The starting design is an 81-residue minibinder whose three helices sit against Protein S100 from placental mammals, with the middle helix doing most of the packing.

Target sequence: METPLEKALTTMVTTFHKYSGREGSKLTLSRKELKELIKEELHLGEMKENSIDHLMRSLDKNSDQEIDFKEYSVFLSTLCMAYNDFFLEDSK

Starting design: SKKQARMLKKLKRAVNRLEKKFEKAEKKGKLDATRVIIKLMALRLFTRKFAKASPKKAKKILKKIERQYKKLDAYIEKHNQ

Folding the sequences together gives this model.
Amino acid sequence: METPLEKALTTMVTTFHKYSGREGSKLTLSRKELKELIKEELHLGEMKENSIDHLMRSLDKNSDQEIDFKEYSVFLSTLCMAYNDFFLEDSK
Amino acid sequence: SKKQARMLKKLKRAVNRLEKKFEKAEKKGKLDATRVIIKLMALRLFTRKFAKASPKKAKKILKKIERQYKKLDAYIEKHNQ
Repeated sequence: METPLEKALTTMVTTFHKYSGREGSKLTLSRKELKELIKEELHLGEMKENSIDHLMRSLDKNSDQEIDFKEYSVFLSTLCMAYNDFFLEDSK
Repeated sequence: SKKQARMLKKLKRAVNRLEKKFEKAEKKGKLDATRVIIKLMALRLFTRKFAKASPKKAKKILKKIERQYKKLDAYIEKHNQ
């Protein structure tokens, strides 16, 4: 029986593959695929090109202009941490 | 609610204004751009949550948004001079 947390993990994995399979290597996200993922799945409006460039540089540790699953996972974790800051102040 | 819709528009404009401040500050100095970008993404997420929340929950979410907005604005202003 799948728990809500297990479903969240599965969704993170399937979301990565939904976008990484569109162009180039199916095992990585290109800059375009990362931009599409953020726009479509995170509903955060249109990110500016400069912002995408900064994220790519920060996440792309091997400088191949691609984001592998590990780097994508770190990005999501960092976003979760920023999200959690909203709850920490409320829980006091 | 109609109050939440008006406030949503104000919040969207405020976050966009904060992003413009970030872009100006980024050109001038050493700012952790990735951290600012991620916090802007979190602000936008909570703005959406505010818009969909009940009036009681919306008040709590708005307080959270305002608190985080002020922290980020102060950080950006520090690096804008």

On binder helix 2, Ile38, Met41, Ala42, Leu45 and Phe46 meet a hydrophobic surface that includes target Leu44, Phe75, Leu79, Tyr83 and Phe86. Helix 1 faces a polar edge at target Lys48, Asn50 and His54, while helix 3 reaches target Asp85 and Phe86. All structures and binding outcomes here come from computation, not from measurement. Each step changes the parent, meaning the best design so far.

Problem: What does E26M, in binder helix 1, do to the starting design?

Solution: It is predicted to be harmless, and the parent stays. Binder Glu26 hydrogen-bonds to target Asn50 and His54, whereas methionine only rests against that histidine. Those hydrogen bonds appear to be dispensable.

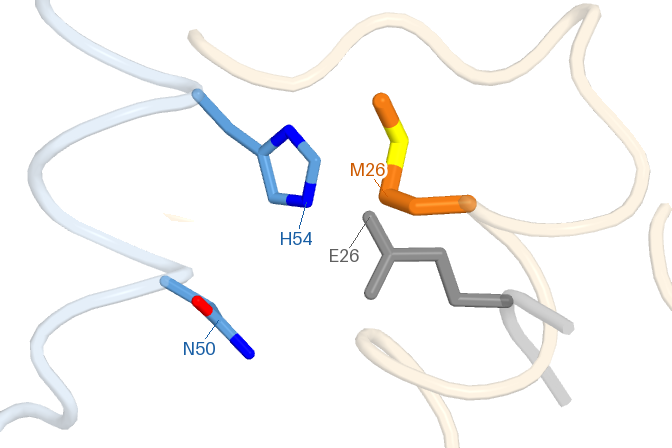
E26M is shown beside target Asn50 and His54, with the old side chain gray, the new one orange and the target residues blue. Dashes in these pictures mark polar contacts in a single prediction; the text goes by what most predictions agree on, which may be fewer bonds.

Problem: How does an aromatic ring fare at the same position, in E26F?

Solution: It ranks about level and is not kept. Binder Phe26 also gives up the hydrogen bonds while lying against target His54. Quite different side chains thus serve equally here, perhaps because each can lean on the histidine ring.

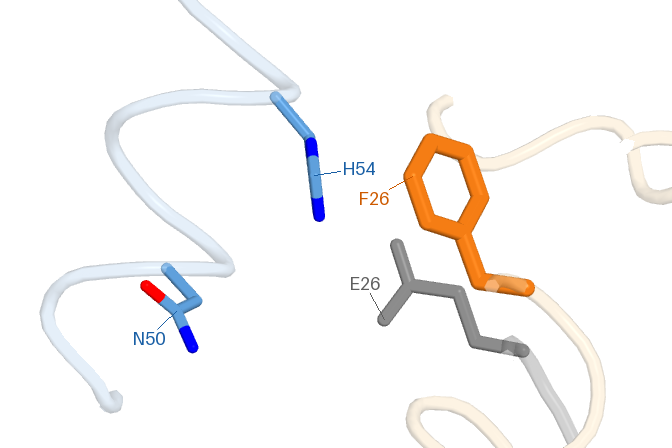
E26F is shown with target Asn50 and His54.

Problem: What follows from M41F/L43W/L45S/R67Y, spread over binder helices 2 and 3?

Solution: The combination is disfavored by the calculation. Binder Phe41 gains target Leu55 but loses target Ile38 and Leu79, which the flexible methionine reaches. Binder Ser45 adds a hydrogen bond to target Tyr83, yet offers much less nonpolar surface than leucine. Binder Trp43 still meets target Phe86, and Tyr67 has no lasting partner. Poorer hydrophobic packing is a plausible cause, though no single change can be blamed.

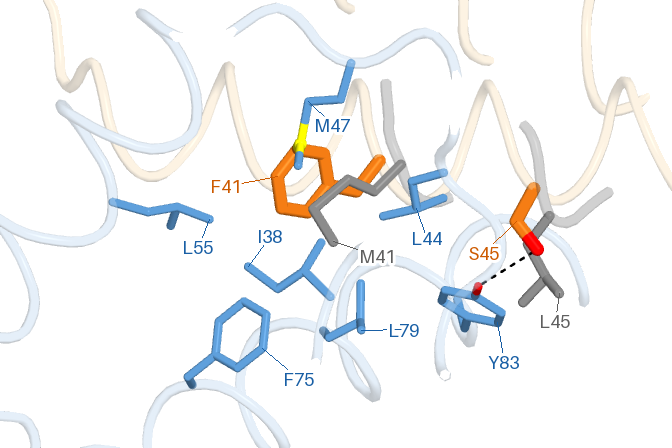
M41F and L45S appear among target Ile38, Leu44, Met47, Leu55, Phe75, Leu79 and Tyr83.

Problem: What happens when E23D shortens an acidic side chain in binder helix 1?

Solution: The ranking hardly moves, so the parent stands. Binder Asp23 keeps the salt bridge to target Lys48 but loses the packing that glutamate makes there. This suggests that the extra length adds little.

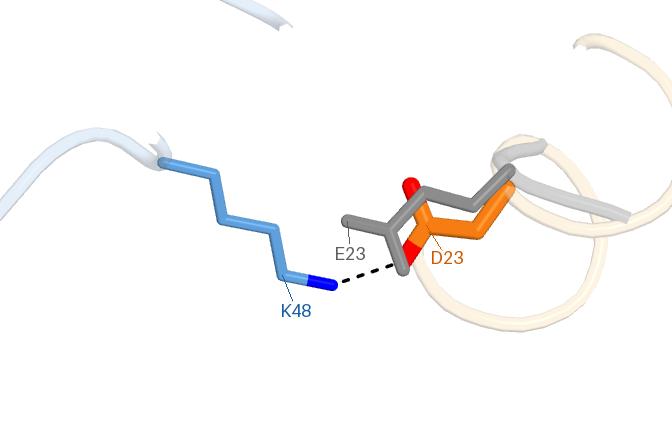
E23D is drawn next to target Lys48.

Problem: K20D reverses a charge one turn earlier in that helix. How does it rank?

Solution: It ranks better and becomes the parent. Binder Lys20 has no stable contact, whereas Asp20 forms a salt bridge with target Lys48. Replacing a positive charge with a negative one near that lysine probably explains the gain. Next door, binder Glu19 also picks up hydrogen bonds to target Ser51 and the backbone of target Lys48.

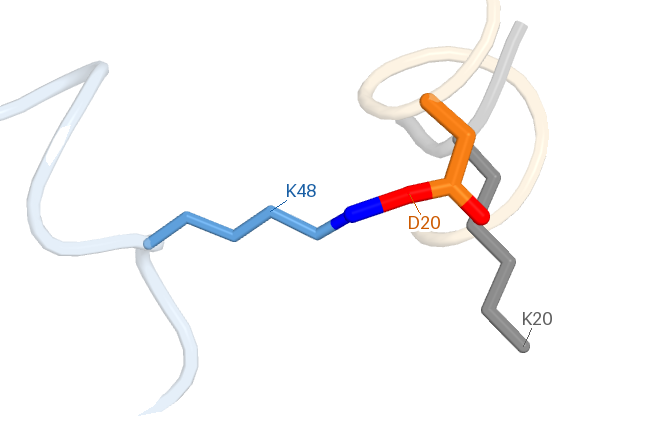
K20D is shown with target Lys48.

Problem: What comes of K49R, which trades one basic residue for another in binder helix 2?

Solution: The change is predicted to be helpful and is carried forward. Binder Lys49 only grazes target Tyr83, but Arg49 settles against it. Since the charge is the same, the likely advantage is arginine's reach and its flat guanidinium group, which suits an aromatic neighbor.

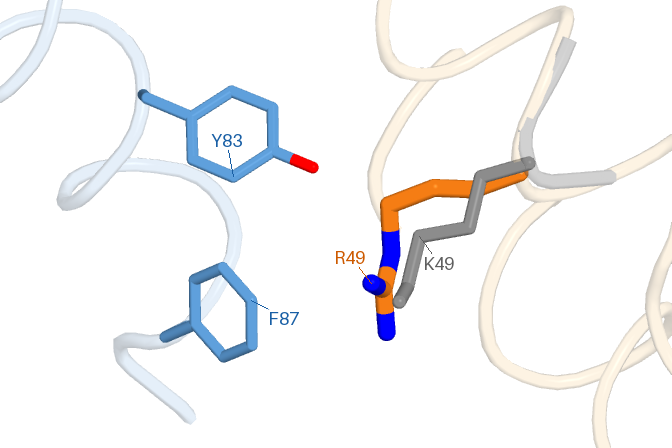
K49R appears beside target Tyr83 and Phe87.

Problem: How does the calculation treat K57E, a charge reversal in binder helix 3?

Solution: It finds little difference, and the change is left behind. Neither lysine nor glutamate holds a contact with the target here, which may be why the sign of the charge matters so little.

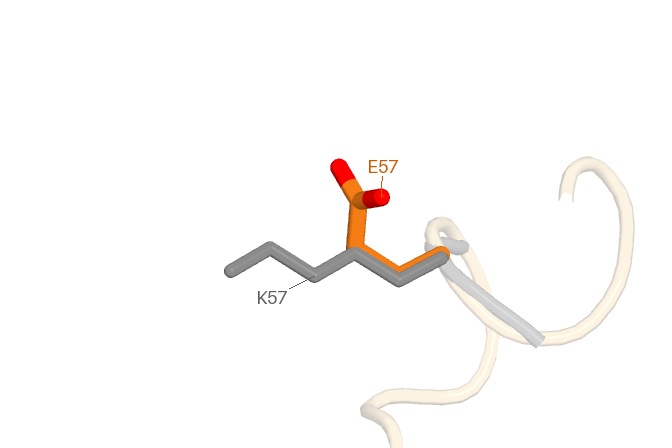
K57E is shown with no target residue near enough to draw.

Problem: K12R/I37V/L43M/K64R alters all three binder helices. Where does it land?

Solution: It comes out ahead in the prediction, and the whole set enters the parent. Binder Lys64 lies against target Phe86 and bonds to its backbone; Arg64 instead bonds to the backbone of target Phe87 and forms a salt bridge with target Glu89. Binder Arg12 lacks the lysine's salt bridge to target Glu46, binder Val37 keeps target Ser51 but loses His54, and binder Met43 stays on target Phe86. The new hold on the target's terminal loop may be responsible, but this step does not isolate it.

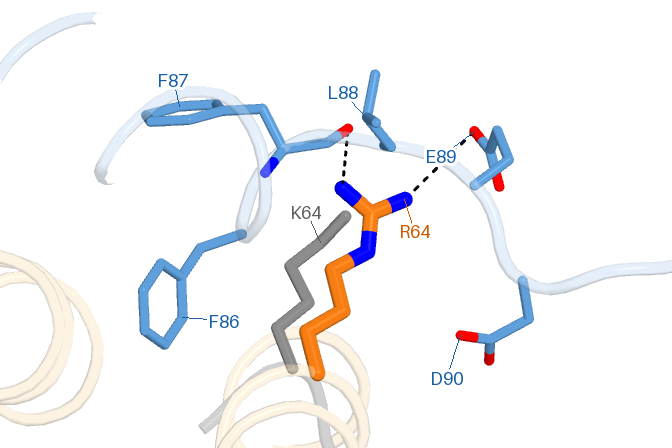
K64R is shown with target Phe86, Phe87, Leu88, Glu89 and Asp90.

Problem: What is the effect of E23H/I38Y/L45W/R49Y, which puts rings into binder helices 1 and 2?

Solution: The design ranks far worse. The binder shifts on the target, and both its Asp20 and its new His23 are left without salt bridges to target Lys48. Binder Tyr38 adds target Leu55, but binder Trp45 loses target Leu42 and Leu79, and binder Tyr49 gives up arginine's packing on target Tyr83 and Phe87. The rings may be too bulky for the original fit, although their separate effects are unknown.

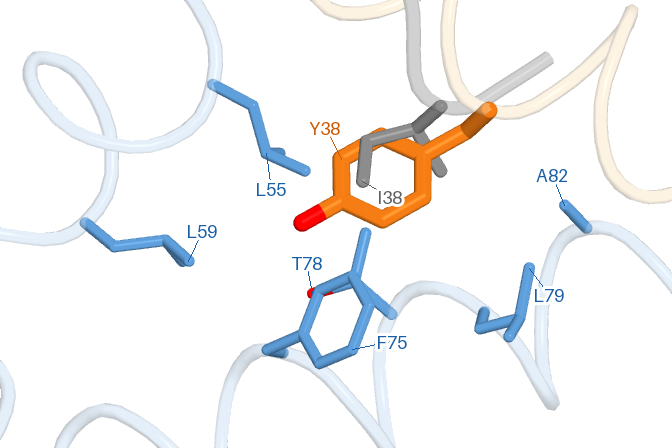
I38Y is drawn among target Leu55, Leu59, Phe75, Thr78, Leu79 and Ala82.

Problem: How does K39R, in binder helix 2, compare with the parent?

Solution: The two come out about even, and lysine stays. Binder Arg39 preserves the salt bridge to target Asp85 while losing contact with target Phe86. Either positive group seems adequate beside this acid.

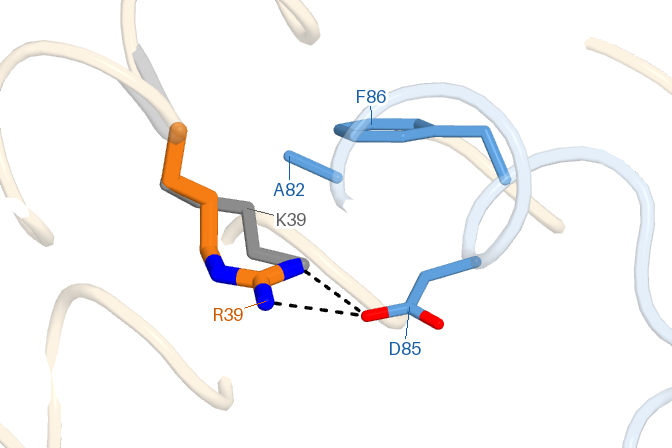
K39R appears with target Ala82, Asp85 and Phe86.

Problem: What happens when R64Y puts an aromatic side chain into binder helix 3?

Solution: It is predicted to be harmful. Binder Tyr64 finds no steady partner, so the salt bridge to target Glu89 and the bond to the backbone of target Phe87 disappear. The binder also repositions, separating its Asp20 from target Lys48. A long, positive hydrogen-bond donor probably suits this acidic loop better than a neutral ring does.

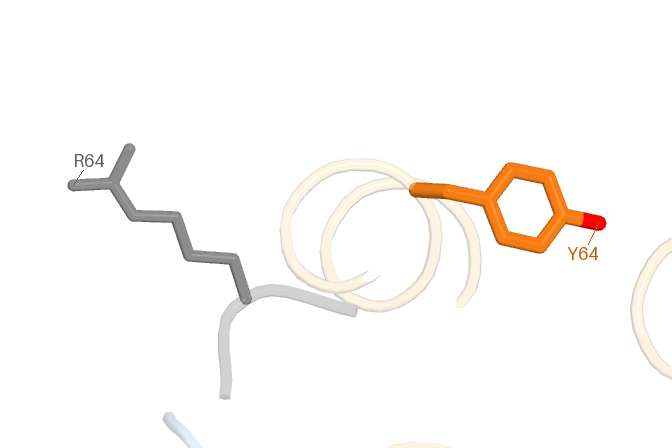
R64Y is shown with the old binder laid onto the new pose and no target residue close enough to draw.

Problem: A42M lengthens a side chain in the middle of binder helix 2. What results?

Solution: The calculation strongly disfavors it. Binder Ala42 sits against target Ala82, Tyr83 and Phe86; methionine keeps these and adds target Leu79. Meanwhile binder Ile38 loses that leucine, and binder Glu23 loses target Lys48. Alanine probably allows a close approach that a larger residue disturbs, so an added contact need not mean a better fit.

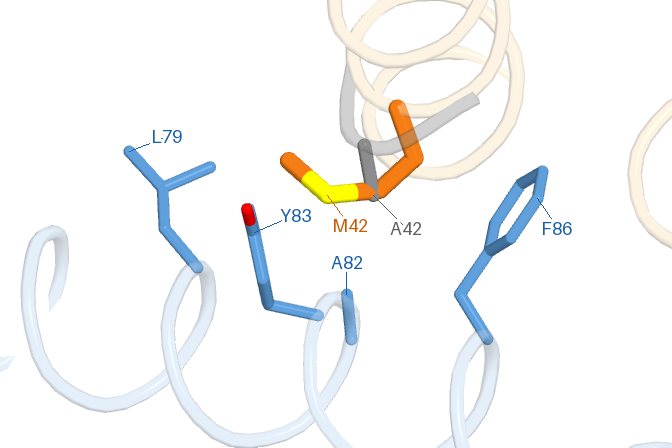
A42M is shown among target Leu79, Ala82, Tyr83 and Phe86.

Problem: What does L45I, an exchange of isomers in binder helix 2, do?

Solution: It falls far behind in the prediction. In the parent, binder Leu45 nestles among target Leu42, Leu44, Leu79 and Tyr83, while isoleucine merely brushes target Leu42 and Leu79. The binder moves, and its Asp20 loses the salt bridge to target Lys48. Isoleucine branches nearer the backbone, so this site seems to select for shape as well as hydrophobicity.

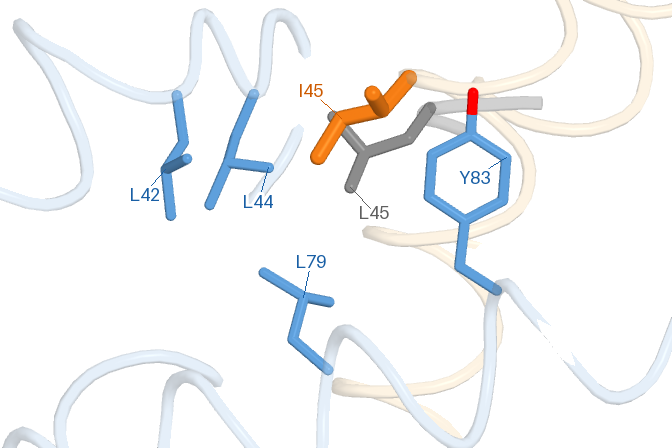
L45I appears with target Leu42, Leu44, Leu79 and Tyr83.

Problem: How does E26F/M41H/A42L/I65Y, spanning the three binder helices, fare?

Solution: It ranks far worse, and the binder cannot be placed reliably enough to read new contacts. In the parent, binder Met41 lies in a hydrophobic patch, Ala42 sits close against the target, and Ile65 only skims target Phe86. Polar histidine at 41 and bulky leucine at 42 are reasonable suspects, since E26F alone is neutral in the starting design and A42M is strongly disfavored. That remains an inference.

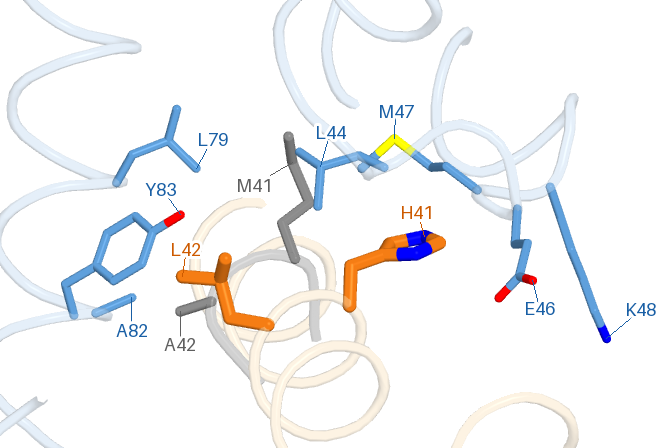
M41H and A42L are drawn with target Leu44, Glu46, Met47, Lys48, Leu79, Ala82 and Tyr83.

Problem: F46L swaps an aromatic side chain for an aliphatic one in binder helix 2. How does it rank?

Solution: It ranks worse. Binder Leu46 touches target Tyr83, Phe86 and Phe87 just as phenylalanine does, so its partners alone do not explain the result. A ring may fill this aromatic cluster more fully, and binder Arg49 also loses its packing on target Tyr83.

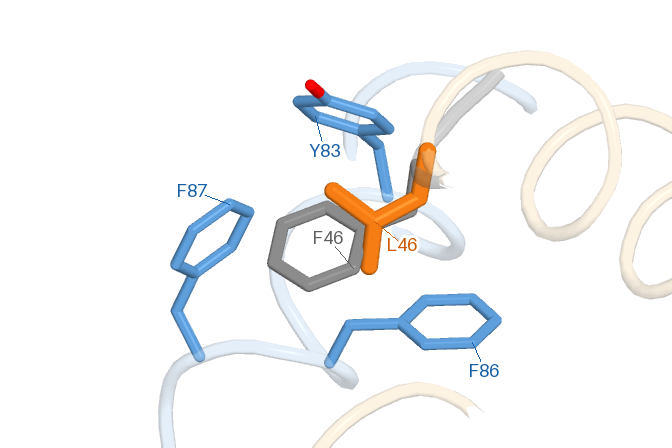
F46L is shown beside target Tyr83, Phe86 and Phe87.

Problem: What follows when Q68I makes a position in binder helix 3 nonpolar?

Solution: The design comes out behind in the prediction. Binder Ile68 still rests on target Asp85 and Phe86, but its side chain cannot make glutamine's hydrogen bond to the backbone of target Asp85. That loss probably contributes, along with the lost bond from binder Arg67 to the backbone of target Glu89.

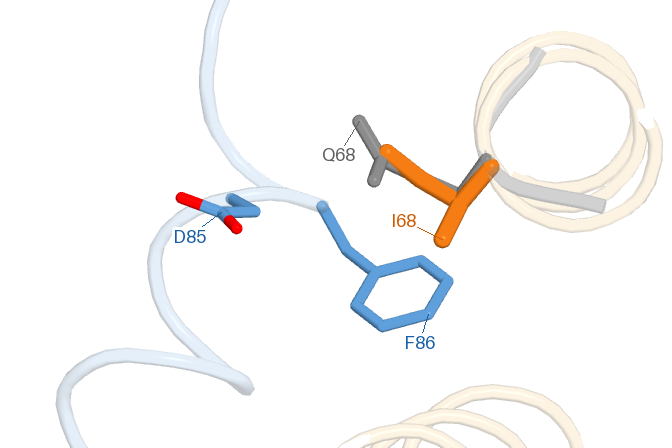
Q68I appears with target Asp85 and Phe86.

The best design overall carries K12R/K20D/I37V/L43M/K49R/K64R. It ranks far better than the start, and its interface is predicted with confidence.

Final design: SKKQARMLKKLRRAVNRLEDKFEKAEKKGKLDATRVVIKLMAMRLFTRRFAKASPKKAKKILKRIERQYKKLDAYIEKHNQ

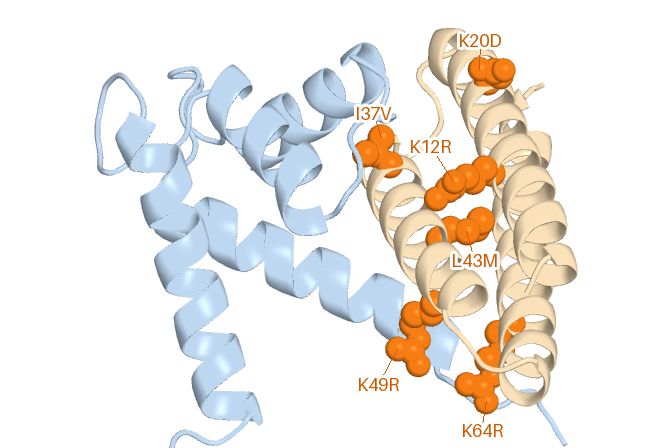
The final complex is shown with the target pale blue, the binder pale orange and the side chains that differ from the start as orange spheres.

Against this target, the predictions favor a closely fitted hydrophobic face on binder helix 2. The clearest preferences are a small alanine at 42, leucine at 45 and an aromatic phenylalanine at 46, all near target Tyr83. Binder Ile38 and Met41 extend that face toward target Phe75 and Leu79, although neither is tested alone.

Around this core, the predictions favor an acid at binder position 20 facing target Lys48, and arginine at 49 against target Tyr83. On binder helix 3 they favor Arg64 and Gln68, which donate hydrogen bonds to the target's backbone, with the arginine also pairing with target Glu89. Binder positions 23, 26, 39 and 57 tolerate the changes tried. What the predictions discourage is added bulk at 42, altered branching at 45, loss of the ring at 46, and hydrophobic replacements for the polar side chains at 64 and 68.